Researcher: The binder covers a surface of Vampirovibrio CheD, a probable chemoreceptor glutamine deamidase, where a loop rich in phenylalanine and glycine meets helices bearing leucines and arginines.

The target is: MSLQTTETILHGELKVSNNRSTVLYIANLTTSMAVAIYDPVLKVGGMAHIVLPESRLAALEGEEKPPATFADEAVPLLVEAYLEAGGQKQNAQVRMAGGSQLFNFGGGGGNYLNVGSRNSTAIRASLSKLGFTLEKADTGGNKARRVRLVIASGQFSVAQLGGTTLSL

The starting minibinder, 72 residues long, is: MLSKAEMKRIIAMLKKQVKEYAKATGDDDSDDLEKDLEELDAALEKADGDEGREKIADALFRLAYRFILKFQ

Predicted structure:
């Protein structure tokens, strides 16, 4: 469609749209996570590019803190923006992708140092607290991902480096 | 929360990984990671109570994240 507009979401950003011409896009997910929320009835969708699991981790990084950087803050903000744009909680479809990591920091599992796993856990906890159900996820592994959310259809596509594209 | 023993093991492993990757890549800028890991190791030896250990665990996670960003 020649009228489609791609809006790229950078680290720690979030965007919500009710414009059916919009495609929300994240080019490169490694340890970071995409969380997508979509109303298939009202055609309202949003996506957050989440970098770190908890806002308390900001103490030493003090720099570039876009509003969706931390999962514990990003998920409530995404939900708030989704509702403000006209999306409804009872219609919401929530999906996520990302959280890959090449390094293993210990025999059999430094899960504490797996950034993607900690991001996933924090996102799930925040969604549960707000009463939203995560419907599908494509997380972990060792390959970078890119994702798209098409506002017109709700299609959430996950492409892996050198791999296939999945629709969640 | 990680135990003191678990944190010591992870710090030692991360120090080793930083040195190996810096050598393999010829990276002169890894000095800051090595220095911060040495300081964290010393701080862990002196840590008092749960609050002190929690701050060290958070700092360890941030250092591991810096390593990932630098070498991944």
């Amino acid at each position: 469609m020649s009228l489609q507009t791609t809006e790229t979401i950078l680290h720690g950003e979030l965007k919500v749209s009710n414009n059916r011409s919009t495609v929300l896009y994240i080019a490169n997910l490694t340890t970071s996570m995409a969380v997508a929320i979509y109303d298939p009835v009202l055609k309202v969708g949003g996506m957050a590019h989440i970098v770190l699991p908890e806002s308390r981790l900001a103490a030493l990084e003090g720099e570039e803190k876009p509003p969706a950087t931390f999962a514990d803050e990003a998920v409530p903000l995404l939900v708030e923006a989704y509702l403000e744009a006209g999306g409804q909680k009872q219609n919401a479809q929530v999906r996520m992708a990302g959280g890959s990591q090449l390094f293993n920091f210990g025999g059999g599992g430094g899960n504490y140092l797996n950034v993607g796993s900690r991001n996933s856990t924090a996102i799930r906890a925040s969604l549960s607290k707000l009463g939203f159900t995560l419907e599908k996820a494509d997380t972990g592994g060792n390959k970078a991902r890119r994702v798209r959310l098409v506002i017109a259809s709700g299609q959430f596509s996950v492409a892996q480096l050198g791999g296939t594209t999945l629709s969640l | 929360m990680l135990s003191k023993a678990e944190m010591k093991r992870i710090i030692a492993m991360l120090k080793k990984q930083v040195k190996e990757y810096a050598k393999a890549t010829g990276d002169d800028d890894s000095d800051d990671l090595e220095k911060d890991l040495e300081e964290l190791d010393a701080a862990l030896e002196k840590a008092d109570g749960d609050e002190g250990r929690e701050k060290i665990a958070d700092a360890l996670f941030r250092l591991a994240y810096r390593f990932i960003l630098k070498f991944q």

How do they meet?

Modeller: Mainly through the binder's third helix, with help from its first. Every structure and binding effect here is a prediction and may be mistaken. Each mutant is built on the incumbent, the best design so far, and its swaps are kept only if it beats that design.

Researcher: What does M13A+G49S do?

Modeller: M13, in helix 1, grazes target F105, while loop residue G49 has no lasting contact. Predicted affinity decreases sharply. No reliable binding pose emerges, and such sparse contacts explain neither the loss nor which swap causes it.

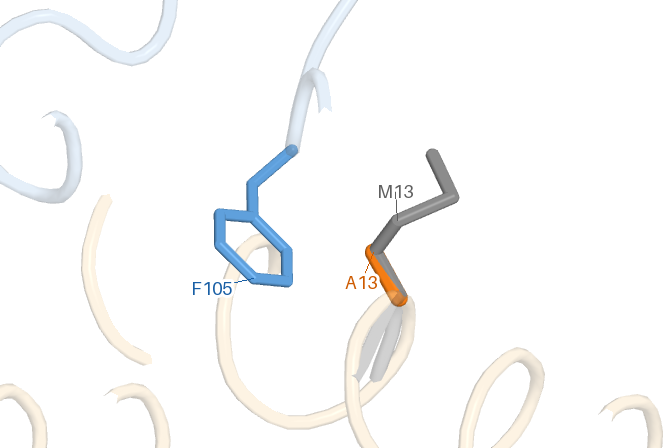
M13A near target F105, overlaid on the earlier pose, with the old side chain gray, the new orange and the target blue. In every panel, a dashed line is a polar contact in that particular model; only those that persist from model to model count as bonds in the text.

Researcher: And R9G?

Modeller: R9, in helix 1, has no steady partner on the target. Predicted affinity is essentially unchanged. Glycine finds no partner either, though binder I10 gains target G109, so the arginine seems dispensable here.

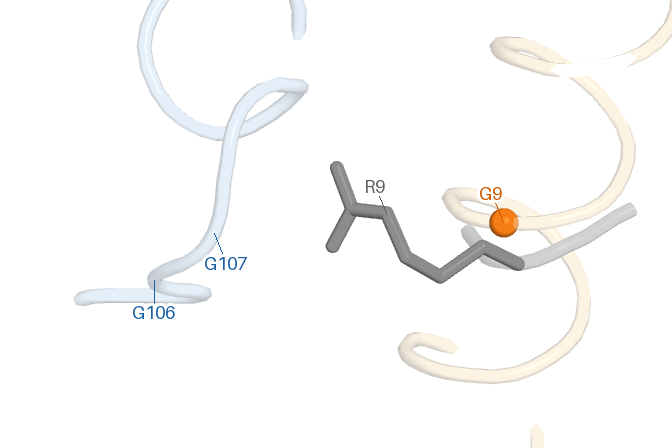
R9G beside target G106 and G107.

Researcher: What about A57G?

Modeller: A57, in helix 3, hydrogen-bonds through its backbone to target Y112. The mutant is predicted to bind more tightly and becomes the incumbent. Glycine keeps that bond. Losing the methyl may let the tyrosine settle closer, but the contacts do not establish that.

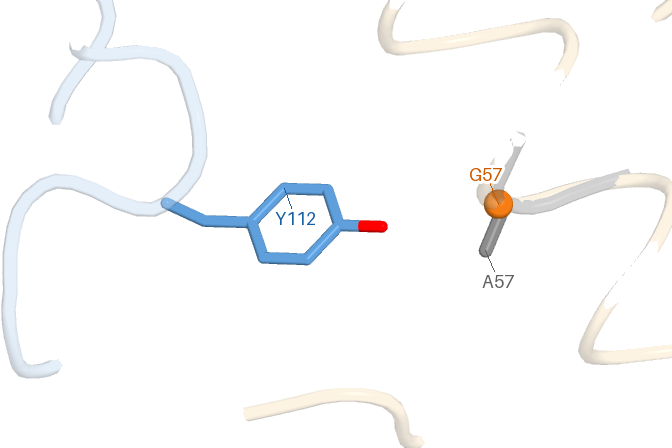
A57G beside target Y112.

Researcher: How does Y21G+F71D fare?

Modeller: Y21 in helix 1 and F71 in helix 3 both rest against target F103. This is expected to be a much weaker binder. Neither replacement holds a contact, and binder F67 also loses F103. Dismantling this aromatic cluster probably outweighs the contacts gained elsewhere.

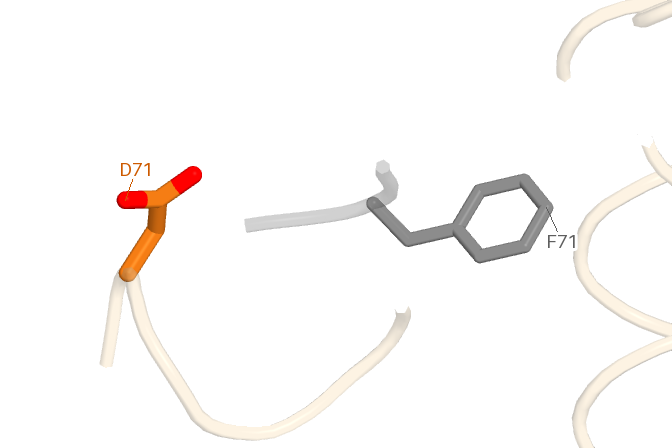
F71D, with the old binder overlaid on the new pose and no target residue near enough to draw.

Researcher: What happens with L2F+F61A?

Modeller: L2, in the opening loop, touches target Y112. F61, in helix 3, nestles among target P53, L57, L113, V115 and R118. Predicted affinity is far lower, with no dependable pose. Alanine would leave that largely hydrophobic pocket unfilled, though L2F may contribute.

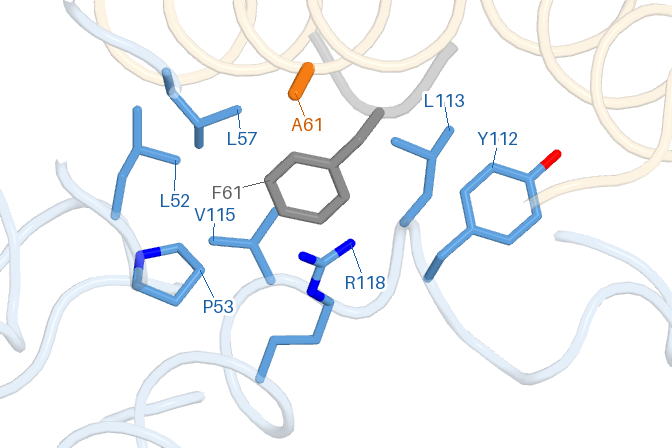
F61A among target residues including P53, L57, L113, V115 and R118.

Researcher: And I68F+Q72F?

Modeller: I68, in helix 3, meets target Q101, F103 and F105. Terminal Q72 touches target L102 and F103 and hydrogen-bonds to the L102 backbone. The mutant is predicted to bind far more weakly and cannot be placed with confidence. The rings may crowd the loop, and phenylalanine lacks glutamine's hydrogen-bonding amide.

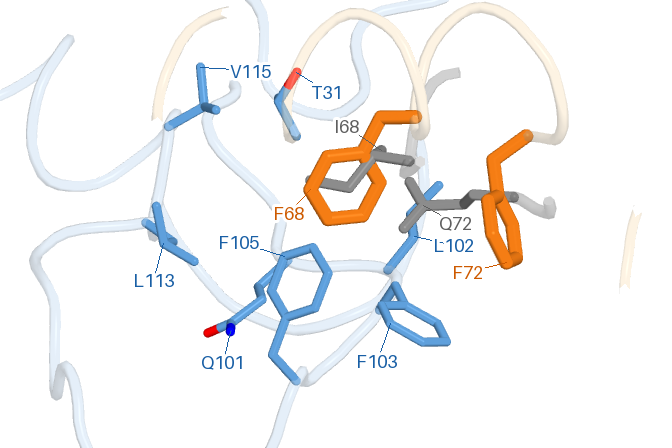
I68F+Q72F near target Q101, L102, F103 and F105.

Researcher: What does D58Y change?

Modeller: D58, in helix 3, lies against target R56 and L57 and forms a salt bridge with R56. Predicted affinity decreases steeply, and the pose becomes uncertain. A bulky, neutral tyrosine cannot preserve the charge pair, which is the likely cause.

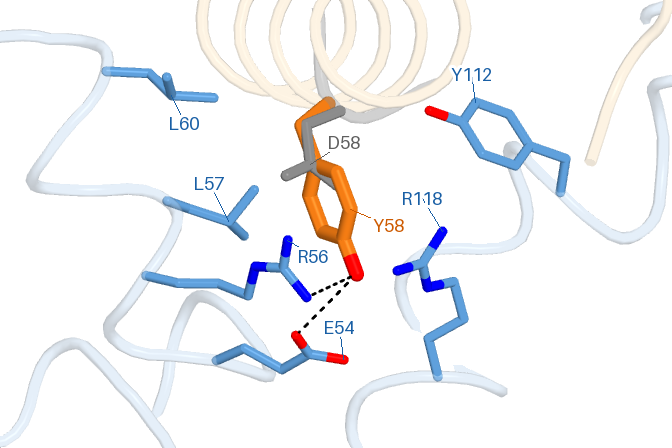
D58Y near target R56, L57 and L60.

Researcher: How about Q72E?

Modeller: Q72 bonds to the backbone of target L102 and touches F103. Predicted affinity is lower. Glutamate keeps those interactions, and binder F61 gains target Y112, so contacts do not explain it. Perhaps a charge is costly to shield from water here.

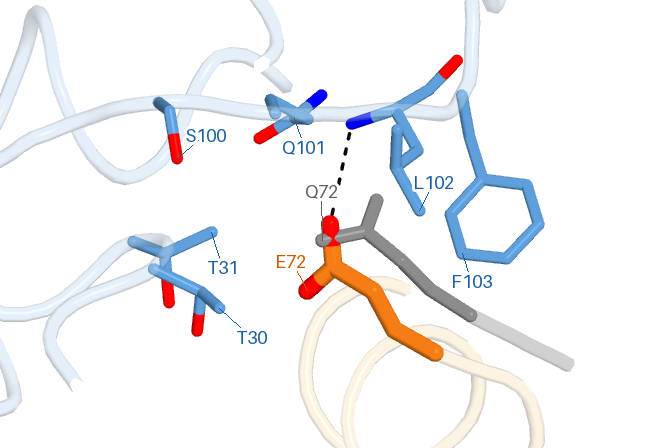
Q72E beside target Q101, L102 and F103.

Researcher: And L2F+Q72F?

Modeller: L2 touches target Y112, and Q72 holds target L102 and F103. A much weaker binder is expected. F2 spreads across target G108, G109, Y112 and L113. F72 keeps its neighbours but loses the hydrogen bond, and binder I68 loses target Q101. Those losses may outweigh the added packing, although neither swap is isolated.

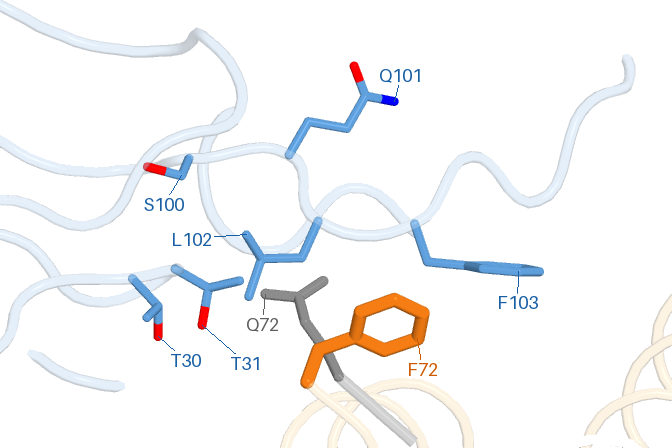
Q72F beside target Q101, L102 and F103.

Researcher: What comes of L2A+F61K?

Modeller: L2 leans on target Y112, while F61 fills the pocket around target L57 and V115. Predicted affinity decreases greatly, leaving no trustworthy pose. Lysine would bring a positive charge among hydrophobic residues and near target R118, a plausible penalty alongside any from trimming L2.

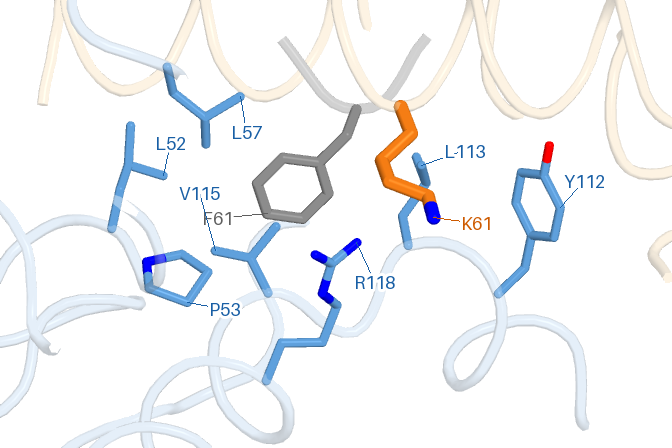
F61K among target L57, L113, V115 and R118.

Researcher: What about E54D+Q72L?

Modeller: Binder E54, in helix 3, only brushes target R56, and Q72 bonds to target L102. The mutant is predicted to bind much more weakly, and its placement is unresolved. Losing the glutamine amide is a reasonable suspect, but the shorter acid could also matter.

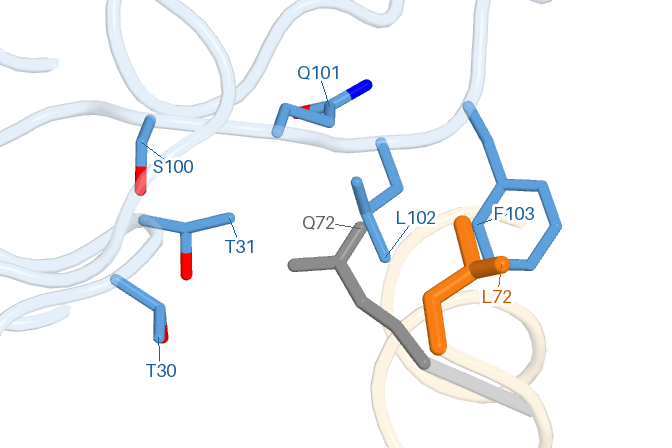
Q72L overlaid on the earlier pose, near target Q101, L102 and F103.

Researcher: And F61E alone?

Modeller: F61 sits among target P53, L57, L113, V115 and R118. Predicted affinity is much lower. The glutamate forms a salt bridge with R118, but the binder shifts, its D58 losing target R56 and its L14 losing target F105. New charge pairs apparently cannot replace the ring's packing.

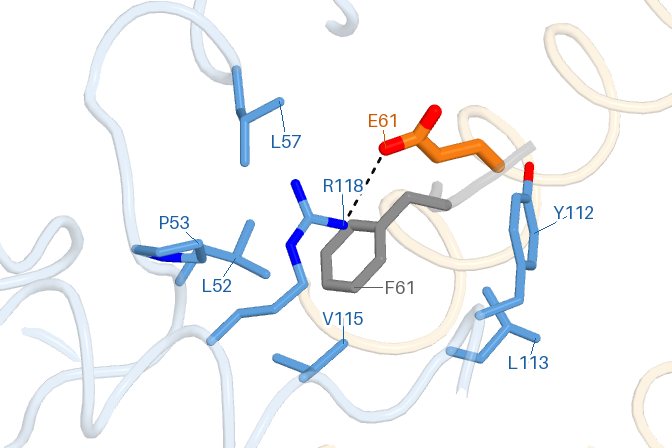
F61E among target P53, L57, V115 and R118.

Researcher: How does L2I compare?

Modeller: L2 contacts target Y112. Predicted affinity stays about level, so the incumbent stands. Isoleucine touches the same tyrosine and presumably does the same job.

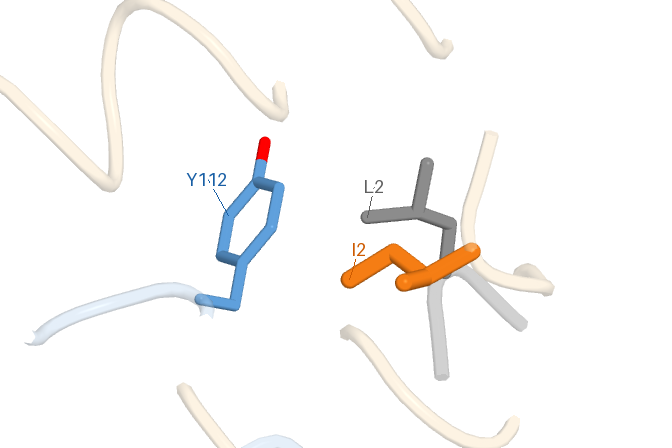
L2I beside target Y112.

Researcher: What about L2D+Y21N?

Modeller: L2 and Y21 lie against target Y112 and F103, respectively. This is expected to be a far weaker binder, with no convincing pose. Both swaps put small polar groups beside aromatic rings, probably sacrificing packing, though their shares cannot be separated.

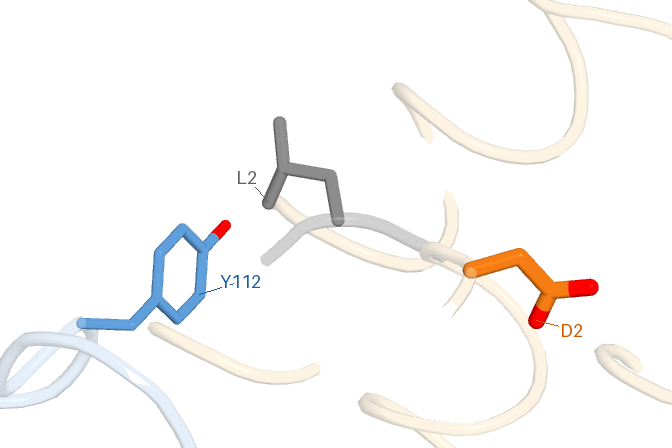
L2D overlaid on the earlier pose, beside target Y112.

Researcher: And L2P+R62M?

Modeller: L2 touches target Y112, and R62, in helix 3, hydrogen-bonds to the backbone of target L57. Predicted affinity increases, so both swaps join A57G in the incumbent. Proline retains Y112, while methionine lies across target L52, L57, L60 and E61. A flexible hydrophobic chain plausibly suits those leucines, though proline may also help.

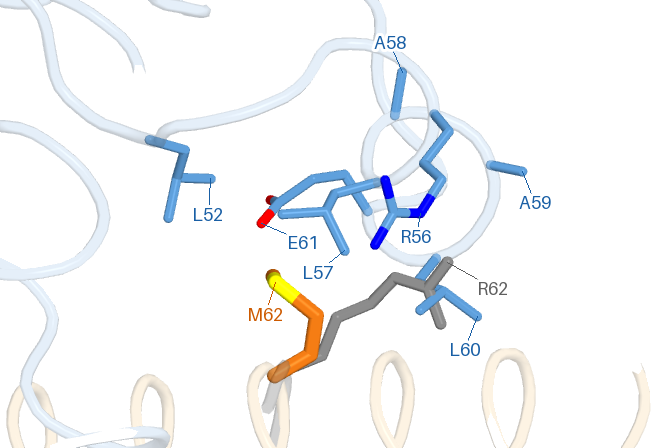
R62M among target L52, L57, L60 and E61.

Researcher: What does D58Q+F61I do?

Modeller: D58 pairs with target R56, and F61 fills its pocket, now including target L52. The mutant is predicted to bind far more weakly. The binder moves, with Q58 merely skimming target Y112 and I61 meeting target Y112, L113 and R118. Both the broken salt bridge and the poorer filling probably hurt.

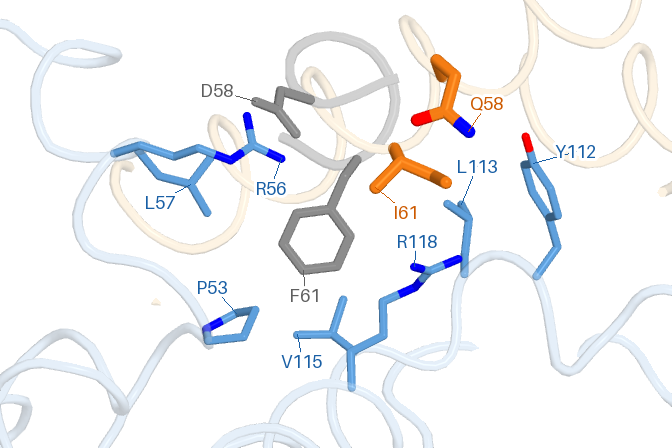
D58Q+F61I near target R56, L57, Y112, L113 and R118.

Researcher: How about M13A+E54L?

Modeller: In this incumbent, M13 rests on target F105 and binder E54 forms a salt bridge with target R56. Predicted affinity is higher, and both swaps are kept. L54 lies against R56, and A13 meets target G106. Binder R9 reaches target G107, while Q17 touches target F105 and hydrogen-bonds to the N104 backbone. Alanine may let the loop approach helix 1. However, M13A+G49S fares badly in the starting design, so any benefit may depend on context or come from E54L.

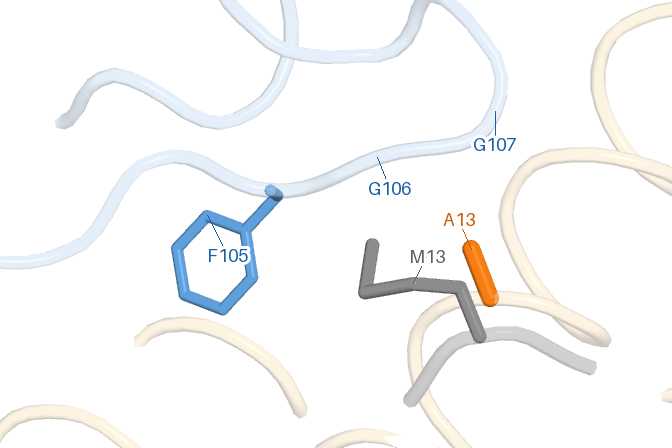
M13A beside target F105, G106 and G107.

Researcher: And Q17I+A59K?

Modeller: Q17, in helix 1, holds target N104 and F105, while A59, in helix 3, scarcely reaches target L60. Predicted affinity hardly moves, and the incumbent remains. I17 keeps F105 without the hydrogen bond, and K59 settles against L60. Gains and losses may cancel.

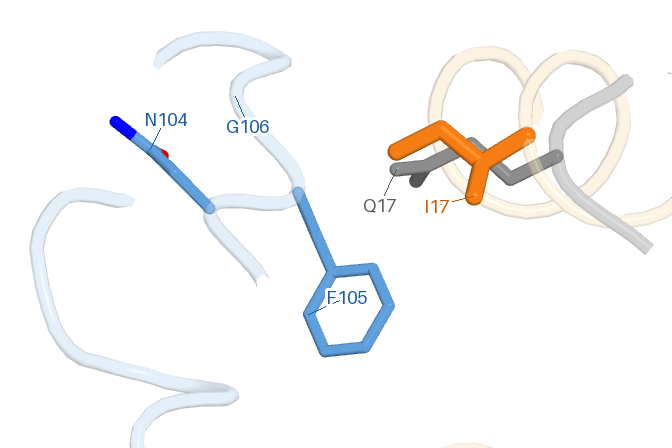
Q17I beside target N104, F105 and G106.

Researcher: Which design is best overall?

Modeller: The one carrying L2P+M13A+E54L+A57G+R62M, which is predicted to bind much more tightly than the start and has a confidently modelled interface.

Its sequence is: MPSKAEMKRIIAALKKQVKEYAKATGDDDSDDLEKDLEELDAALEKADGDEGRLKIGDALFMLAYRFILKFQ

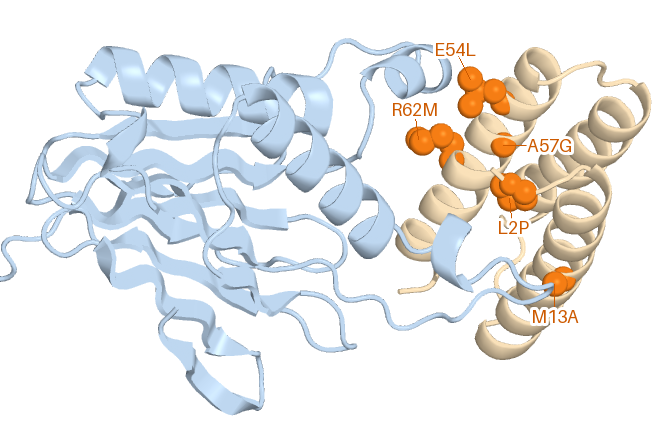
The final complex, with the target pale blue, the binder pale orange and side chains that differ from the start as orange spheres.

Researcher: What does this target want from a binder?

Modeller: The predictions favor a third helix with phenylalanine at 61 in the hydrophobic pocket and aspartate at 58 paired with target R56. Glycine is preferred to alanine at 57, beside target Y112. Binder Y21, F67 and F71 supply aromatic cover for target F103, while hydrophobic L14, A64 and I68 meet target F105. At 72, neutral glutamine bonded to the target's L102 backbone is favored.

Hydrophobic side chains at binder positions 54 and 62, alanine at 13 and proline at 2 are also favored, but only on the evidence of paired swaps. The predictions argue against charged or smaller residues at 61, losing the acid at 58, replacing the glutamine at 72, and stripping the rings from around target F103.